Biochemist: The target is a YCII-related domain-containing protein from Bacteroidota, possibly one domain of it: MKKFIVIYHSTPEANKEMAAATPKQQAKGMDAWMKWGAKCGAQLVDMGAPLVGGLAVALDGTSKKSRKNVSGYSILQADSMDKAKKLLKGHPHLKANAGCTLEINEVMPMPTM

The starting binder is this nanobody: QVQLVESGGGLVQAGGSLRLSCAASRRTSSISIMAWFRQAPGKEREFVAKIETKDDSTTYGDSVKGRFTISRDKGKNTVYLQMDSLKPEDTAVYYCAAFNLRSRGYFVFGKIYWGQGTQVTVSS

Predicted structure:
């Protein structure tokens, strides 16, 4: 199987709206993530974590606030990109807010000897 | 690593009953939800029931409400599924799951542990 990194993006505006979620909306979100995890089964290698405090780092070691809006990650495994994409259809992050998007990249394995 | 072991599956006639058990093989870190899912051939895994370990509150899938009951033994890391009034449509592999999920805003993270599954077959 191939591995894929899923990069979560959410705009500052989306983060603000989601932080104001009611307890009912939060519970609905938790259930949706649980169901997504079950849909993936063993294909969800790492449910991942939220990411905060992104910096863009320059060659001279200086940095500034990143504008990429990276807010989390997950790791999937699947036989192909098309099959990995099917797991992401209707993902709870995409449903949470219009400013919430996903990006998926295949992890290239190192050549074996 | 947490290993979950299901037992109690088998063949039963329609209208009959089965009781499934799921035991953790070793002490777990903070498990917040224990649940049952099922998967019939050619179908996606379907939610059946969950129990929250903090207060034993339960939730059921629409297709099993009133017929299935989830419970757990507080002194053991064991969850049960009592399945009554079984129908041929209940035929599936039943999976136990344990969830240690947390949220930060809308983002949910943590660990999911799965059992290997037990077959339930309901004949007409």
């Amino acid at each position: 199987m191939k591995k894929f990194i899923v990069i979560y993006h959410s705009t500052p505006e989306a983060n603000k709206e989601m932080a104001a979620a009611t307890p009912k909306q939060q519970a609905k979100g938790m259930d949706a993530w649980m169901k997504w995890g079950a849909k993936c089964g063993a294909q969800l290698v790492d449910m991942g974590a939220p990411l905060v405090g992104g910096l863009a780092v320059a060659l001279d070691g200086t940095s500034k606030k990143s504008r990429k809006n990276v807010s989390g990650y997950s790791i999937l495994q699947a036989d192909s990109m098309d099959k990995a994409k099917k797991l992401l259809k209707g993902h709870p992050h995409l449903k949470a807010n219009a400013g919430c998007t996903l990006e998926i990249n295949e992890v290239m394995p190192m050549p074996t000897m | 690593q947490v290993q979950l072991v299901e037992s109690g599956g088998g063949l039963v006639q329609a209208g009959g009953s089965l009781r499934l058990s799921c035991a953790a093989s070793r002490r777990t870190s903070s498990i917040s939800i224990m649940a049952w899912f099922r998967q019939a051939p050619g179908k996606e895994r379907e939610f059946v029931a969950k129990i929250e370990t903090k207060d034993d509150s339960t939730t059921y899938g629409d297709s099993v409400k009133g017929r299935f009951t989830i419970s757990r033994d507080k002194g053991k890391n064991t969850v049960y599924l009592q399945m009554d009034s079984l129908k041929p449509e209940d035929t599936a592999v039943y999976y136990c799951a344990a969830f240690n999920l947390r949220s930060r805003g809308y983002f949910v993270f943590g660990k999911i542990y799965w059992g290997q599954g037990t077959q339930v077959t309901v004949s007409s």

Where do they meet?

Structural biologist: Every structure and outcome here is a computed prediction, with no assay behind it. Numbering runs sequentially along each chain, without an antibody scheme.

The site includes a target helix bearing M30, D31, W33, M34, G37 and A38, a loop from M47 to P50, and Y8 on a strand. The nanobody covers this largely nonpolar surface mainly with CDR3. Its framework residues F37, F47 and W114 also lie against the helix, as does K50 in CDR2. Each variant is compared with the parent sequence, meaning the best design so far.

Biochemist: What does F109I do in CDR3?

Structural biologist: Predicted affinity falls. F109 rests against the target's P50, and the variant cannot be placed reliably. Aromatic rings stack well on proline, so branched isoleucine may be a poor substitute for that flat face.

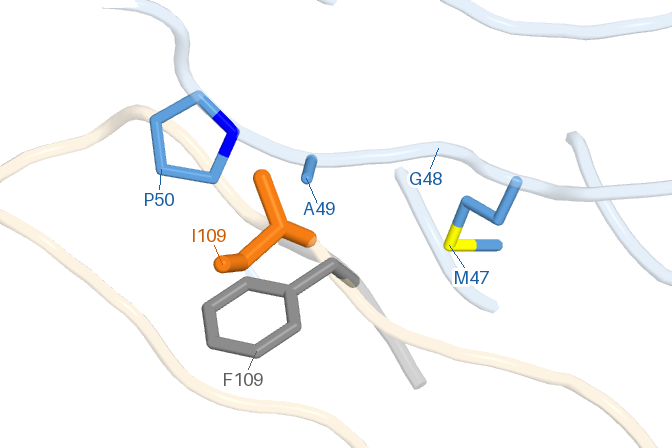
F109I near target M47, G48, A49 and P50, with the old side chain gray, the new one orange and target residues blue. Only one of the repeated predictions is pictured each time, with dashes for its possible hydrogen bonds; a bond that most other predictions lack is treated as absent in the text.

Biochemist: And V108Y next door?

Structural biologist: Predicted affinity is about the same, so valine stays. Tyrosine keeps valine's contacts with target M30 and W33, adds G29 and hydrogen-bonds to the Q26 backbone. Meanwhile the binder's I33 gains contact with M30 and its L101 loses it. A larger residue fits, without evident benefit.

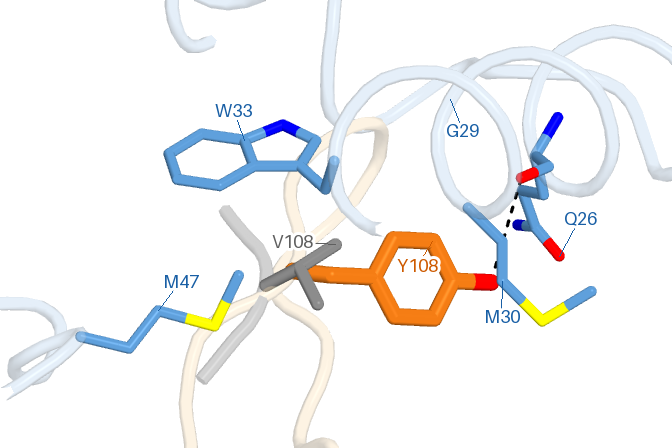
V108Y with target Q26, G29, M30, W33 and M47.

Biochemist: What about K50W in CDR2?

Structural biologist: It is expected to be a weaker binder. Lysine forms a salt bridge with target D31 and lies against M34. The variant's placement is uncertain, but tryptophan is bulky and cannot supply that charge.

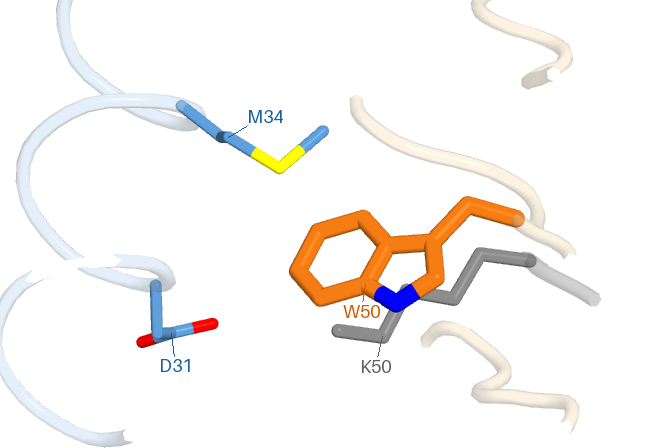
K50W beside target D31 and M34.

Biochemist: How does F107Y+G110Y+I112R fare in CDR3?

Structural biologist: Predicted affinity falls sharply. In the parent sequence, F107 contacts target Y8, W33 and P50, G110 grazes M47, and I112 covers G37. No dependable arrangement emerges for the variant. Added bulk or polarity could disturb these nonpolar contacts, but no single swap can be blamed.

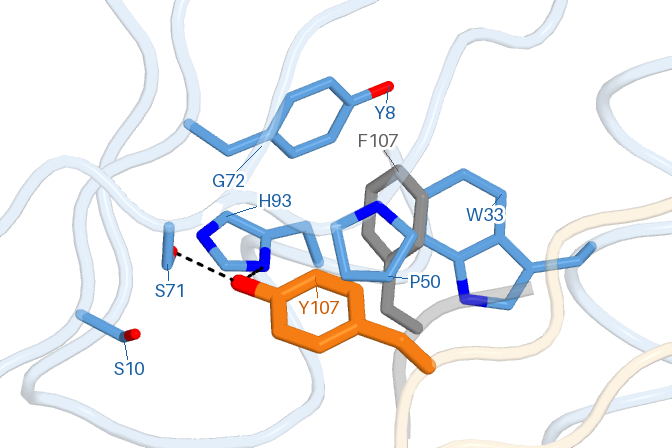
F107Y among target Y8, W33, P50, S71 and H93.

Biochemist: And the conservative I112V alone?

Structural biologist: That is expected to be a weaker binder, and its geometry is unresolved. Target G37 has no side chain, so the binder may need isoleucine's extra carbon to reach the helix there.

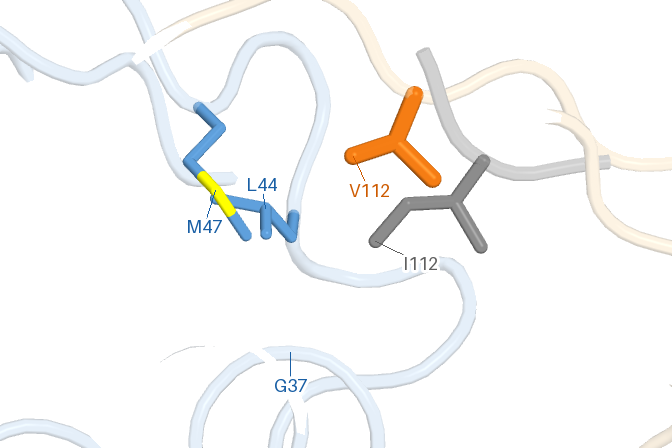
I112V with target G37, L44 and M47.

Biochemist: What happens with S103Y in CDR3?

Structural biologist: Predicted affinity holds steady, and the swap is not kept. Serine only brushes target M30, whereas tyrosine lies against both Q26 and M30. Elsewhere, binder F107 picks up target G72 while binder Y106 loses target A96, so gains and losses may cancel.

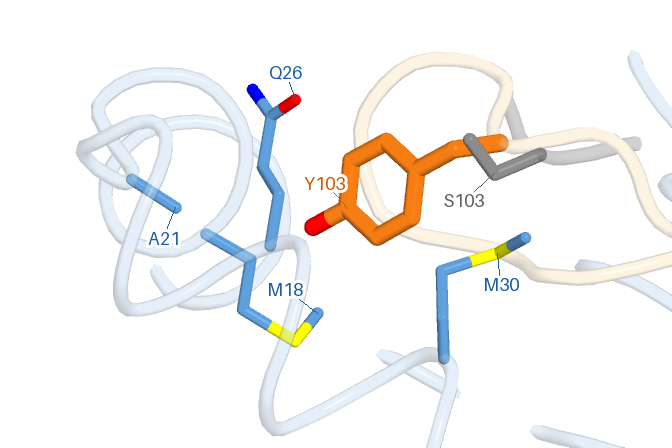
S103Y near target M18, A21, Q26 and M30.

Biochemist: Back in CDR2, what does K50N give?

Structural biologist: A fall in predicted affinity, with no trustworthy placement. Asparagine is polar but short and neutral, so it presumably cannot replace lysine's pairing with target D31 or its reach along M34.

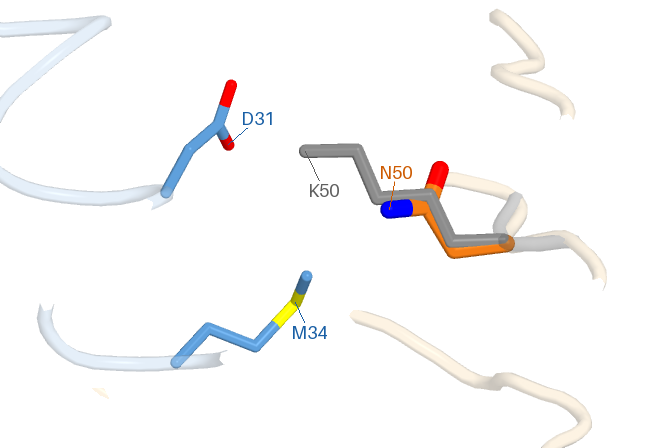
K50N laid onto the earlier design's pose, beside target D31 and M34.

Biochemist: And K50Y?

Structural biologist: This too is expected to be a weaker binder, and its contacts cannot be assigned. Large and small replacements have now fared alike. All lack positive charge, which points to the salt bridge with target D31 as the likely common loss.

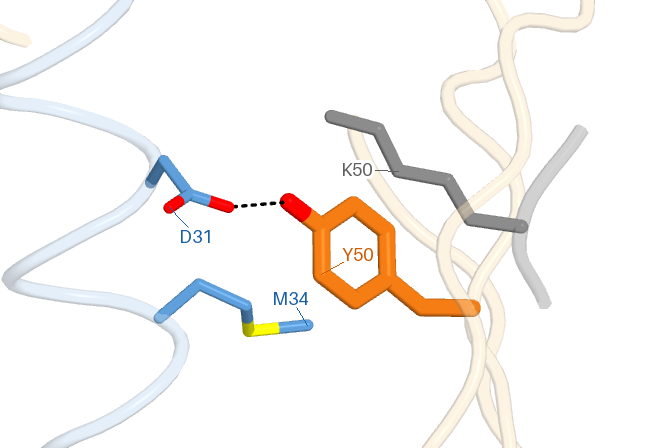
K50Y beside target D31 and M34.

Biochemist: What about F107L in CDR3?

Structural biologist: Predicted affinity rises, and this becomes the parent sequence. Leucine retains target Y8 and W33, gives up P50, and reaches S71 and H93. A smaller, branched hydrophobic side chain may settle among those aromatic residues more comfortably than a rigid ring.

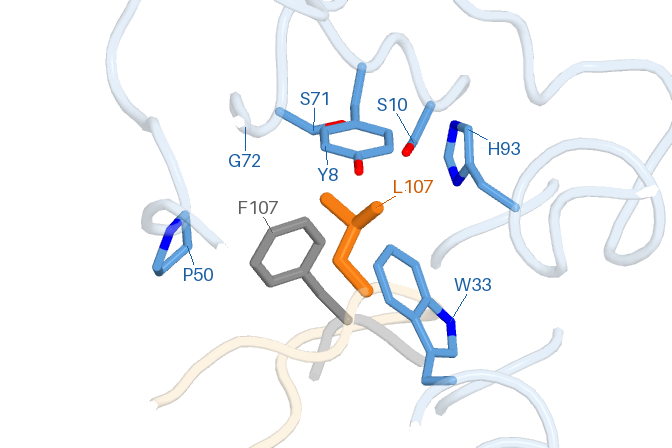
F107L among target Y8, W33, P50, S71 and H93.

Biochemist: On that background, how does F99T+R104I+F109Y do?

Structural biologist: It is expected to be a much weaker binder. These CDR3 positions span two patches: F99 meets target M34, R104 meets P50, and F109 lies along G48, A49 and P50. The variant has no reliable modelled position. Losing the ring at 99 or adding a hydroxyl at 109 could be costly, though the effects cannot be separated.

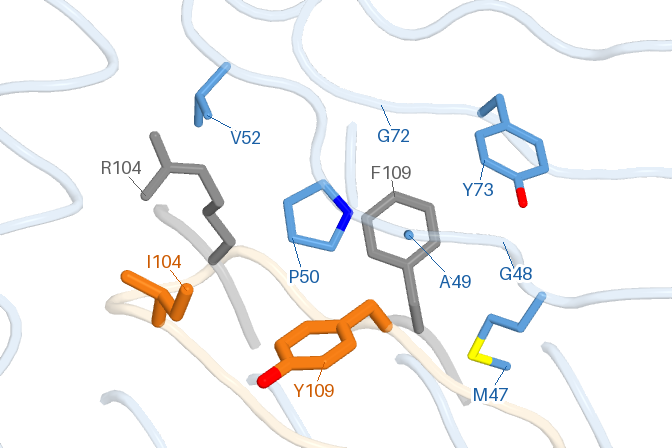
F109Y and R104I near target M47, G48, A49, P50 and V52.

Biochemist: What does S103R do?

Structural biologist: Predicted affinity rises, so arginine is carried forward. Where serine skimmed target M30, arginine leans on Q26 and hydrogen-bonds to it. Tyrosine also reached Q26 without helping, which suggests that the hydrogen bond or charge matters more than contact alone.

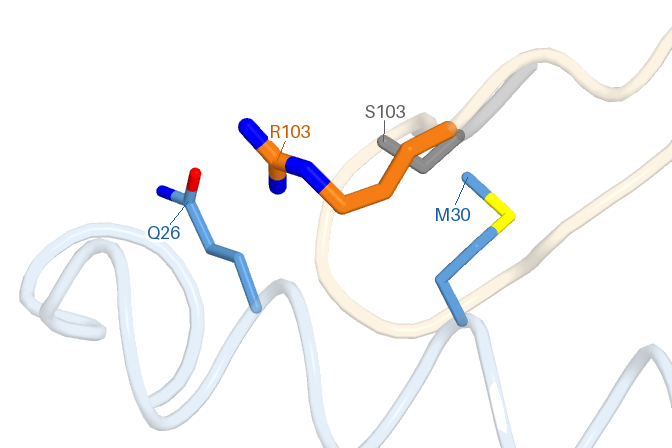
S103R with target Q26 and M30.

Biochemist: And S32N, in CDR1?

Structural biologist: The variant is expected to be a stronger binder and becomes the parent sequence. Neither residue touches the target consistently, but binder Y106 gains a hydrogen bond to the backbone of target M18. An indirect effect on loop shape is possible, though the contacts do not establish one.

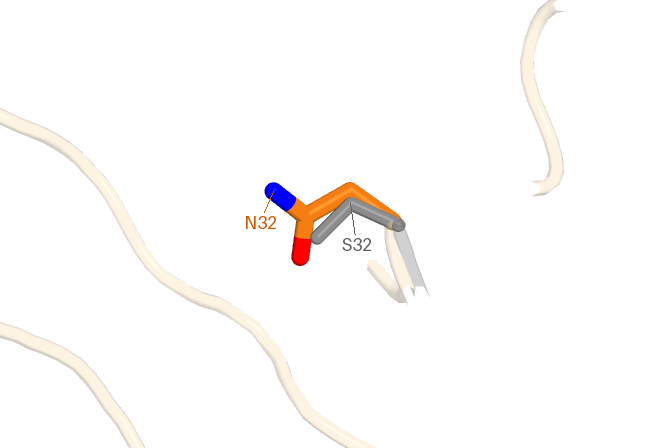
S32N, with no target residue close enough to draw.

Biochemist: How about R103L+Y106G+L107F in CDR3?

Structural biologist: Predicted affinity falls. L103 still meets target Q26 but cannot hydrogen-bond to it. Y106 contacts target A14, M18, A96, N97 and C100, with hydrogen bonds to N97, the M18 backbone and, through its own backbone, W33. Glycine merely grazes M18 and W33. F107 keeps leucine's partners, yet reverses an earlier favorable swap. Any of these changes could contribute.

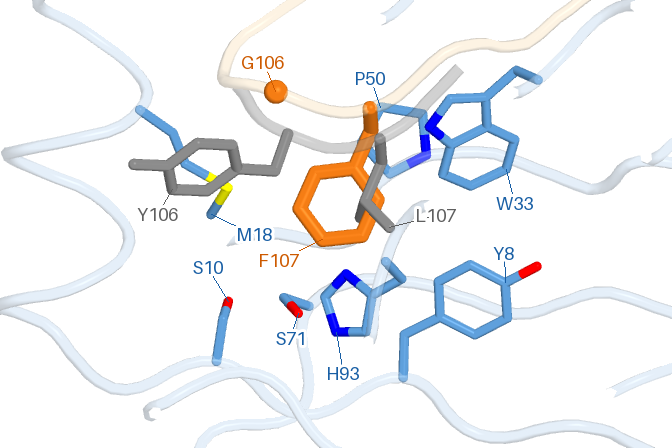
L107F and Y106G with target Y8, M18, W33, S71 and H93.

Biochemist: And R104Y+Y106F+L107S?

Structural biologist: That variant is expected to be a weaker binder. Y104 keeps target P50 and adds V52. F106 contacts target M18, A21 and A96 and retains its backbone bond to W33, but loses the bonds to M18 and N97. S107 holds only W33, leaving Y8, S71 and H93. Vacating that pocket is a plausible cost, although this variant does not isolate it.

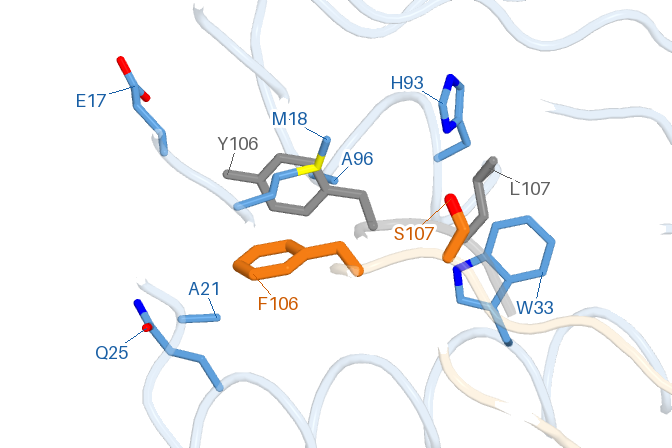
Y106F and L107S near target M18, A21, W33, H93 and A96.

Biochemist: What does I33V do in CDR1?

Structural biologist: Predicted affinity falls, so isoleucine stays. It sits against target M34, which valine scarcely reaches. As at binder position 112, a single carbon seems to matter for closing the gap to the helix.

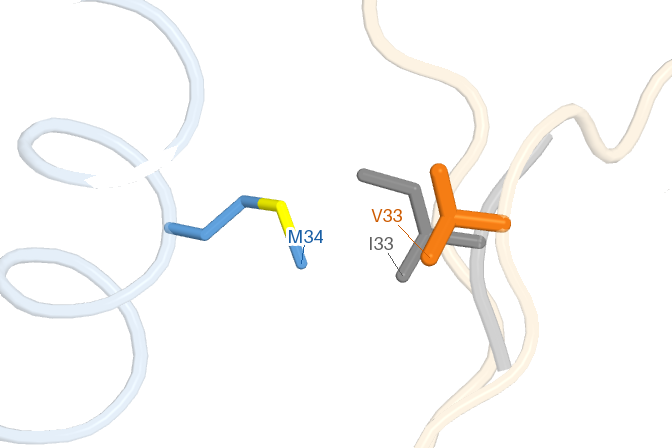
I33V beside target M34.

Biochemist: What about K54S+R104F+Y106G, across CDR2 and CDR3?

Structural biologist: Predicted affinity rises, and all three swaps enter the parent sequence. Position 54 has no persistent target contact either way. F104 meets target P50, as arginine did, while G106 gives up tyrosine's network for a light touch on M18 and W33.

The contacts do not explain the gain. Phenylalanine might suit the proline better, or glycine might relax the loop, but neither is isolated. Y106G has now appeared in both a losing and a winning combination, so tyrosine's many contacts are dispensable in at least this setting.

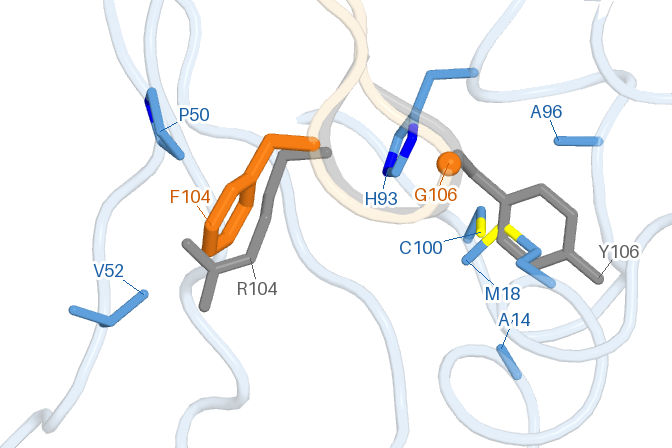
Y106G and R104F with target A14, M18, P50, V52, A96 and C100.

Biochemist: And S30G in CDR1?

Structural biologist: Predicted affinity is essentially unchanged, and serine remains. Neither residue makes lasting contact with the target, so removing the side chain probably costs the interface little.

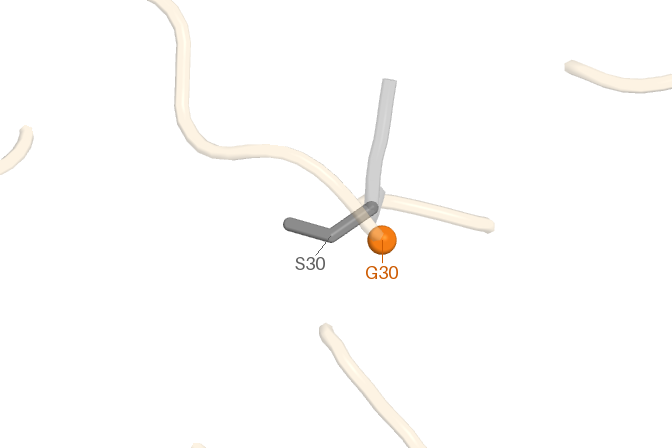
S30G, with no target residue near enough to show.

Biochemist: What does N100D do in CDR3?

Structural biologist: It is expected to bind about as well, and is not adopted. Both asparagine and aspartate lack a regular partner on the target, which may be why the added negative charge makes little difference.

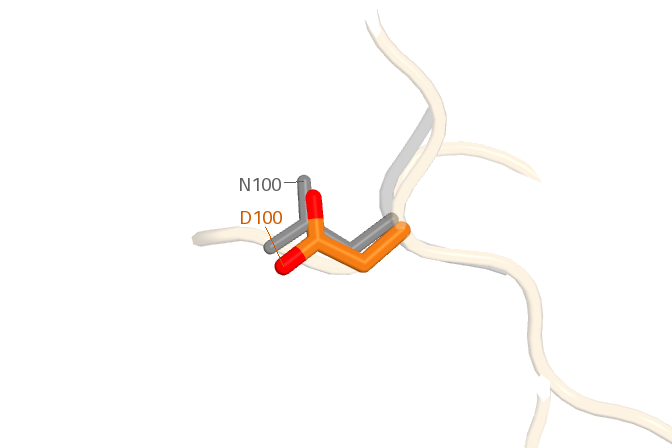
N100D, with no target residue within drawing range.

Biochemist: Which design comes out best overall?

Structural biologist: The one carrying S32N+K54S+S103R+R104F+Y106G+F107L. It is expected to be a much stronger binder than the start, and its interface is modelled with confidence. Its sequence is: QVQLVESGGGLVQAGGSLRLSCAASRRTSSINIMAWFRQAPGKEREFVAKIETSDDSTTYGDSVKGRFTISRDKGKNTVYLQMDSLKPEDTAVYYCAAFNLRRFGGLVFGKIYWGQGTQVTVSS

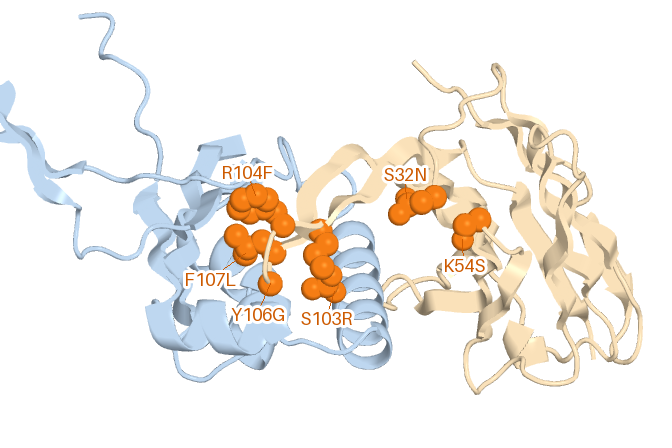
The whole final complex, with the target pale blue, the binder pale orange and side chains that differ from the start as orange spheres.

Biochemist: So what does this target want from a binder?

Structural biologist: The predictions favor close hydrophobic coverage of its helix. Binder I33, F47, F99 and L101 surround target M34, V108 covers M30 and W33, I112 reaches G37, and F37 and W114 meet A38. They also favor two long, positively charged binder residues: K50, paired with target D31, and R103 against Q26, although the latter's hydrogen bond is not seen in the final model.

At binder position 107, leucine is preferred to phenylalanine among target Y8, W33, S71 and H93. The target loop around P50 is covered by binder F109 and F104, with firmer evidence for the ring at 109. N32 is favored despite having no steady contact.

The predictions argue against neutral replacements for binder K50, shortening I33 or I112, and exchanging F109 for isoleucine. Polar residues at 107 look doubtful, though they appear only in combinations. Extra contact alone is a poor guide: tyrosine at 103 or 108 touches more of the target without raising predicted affinity.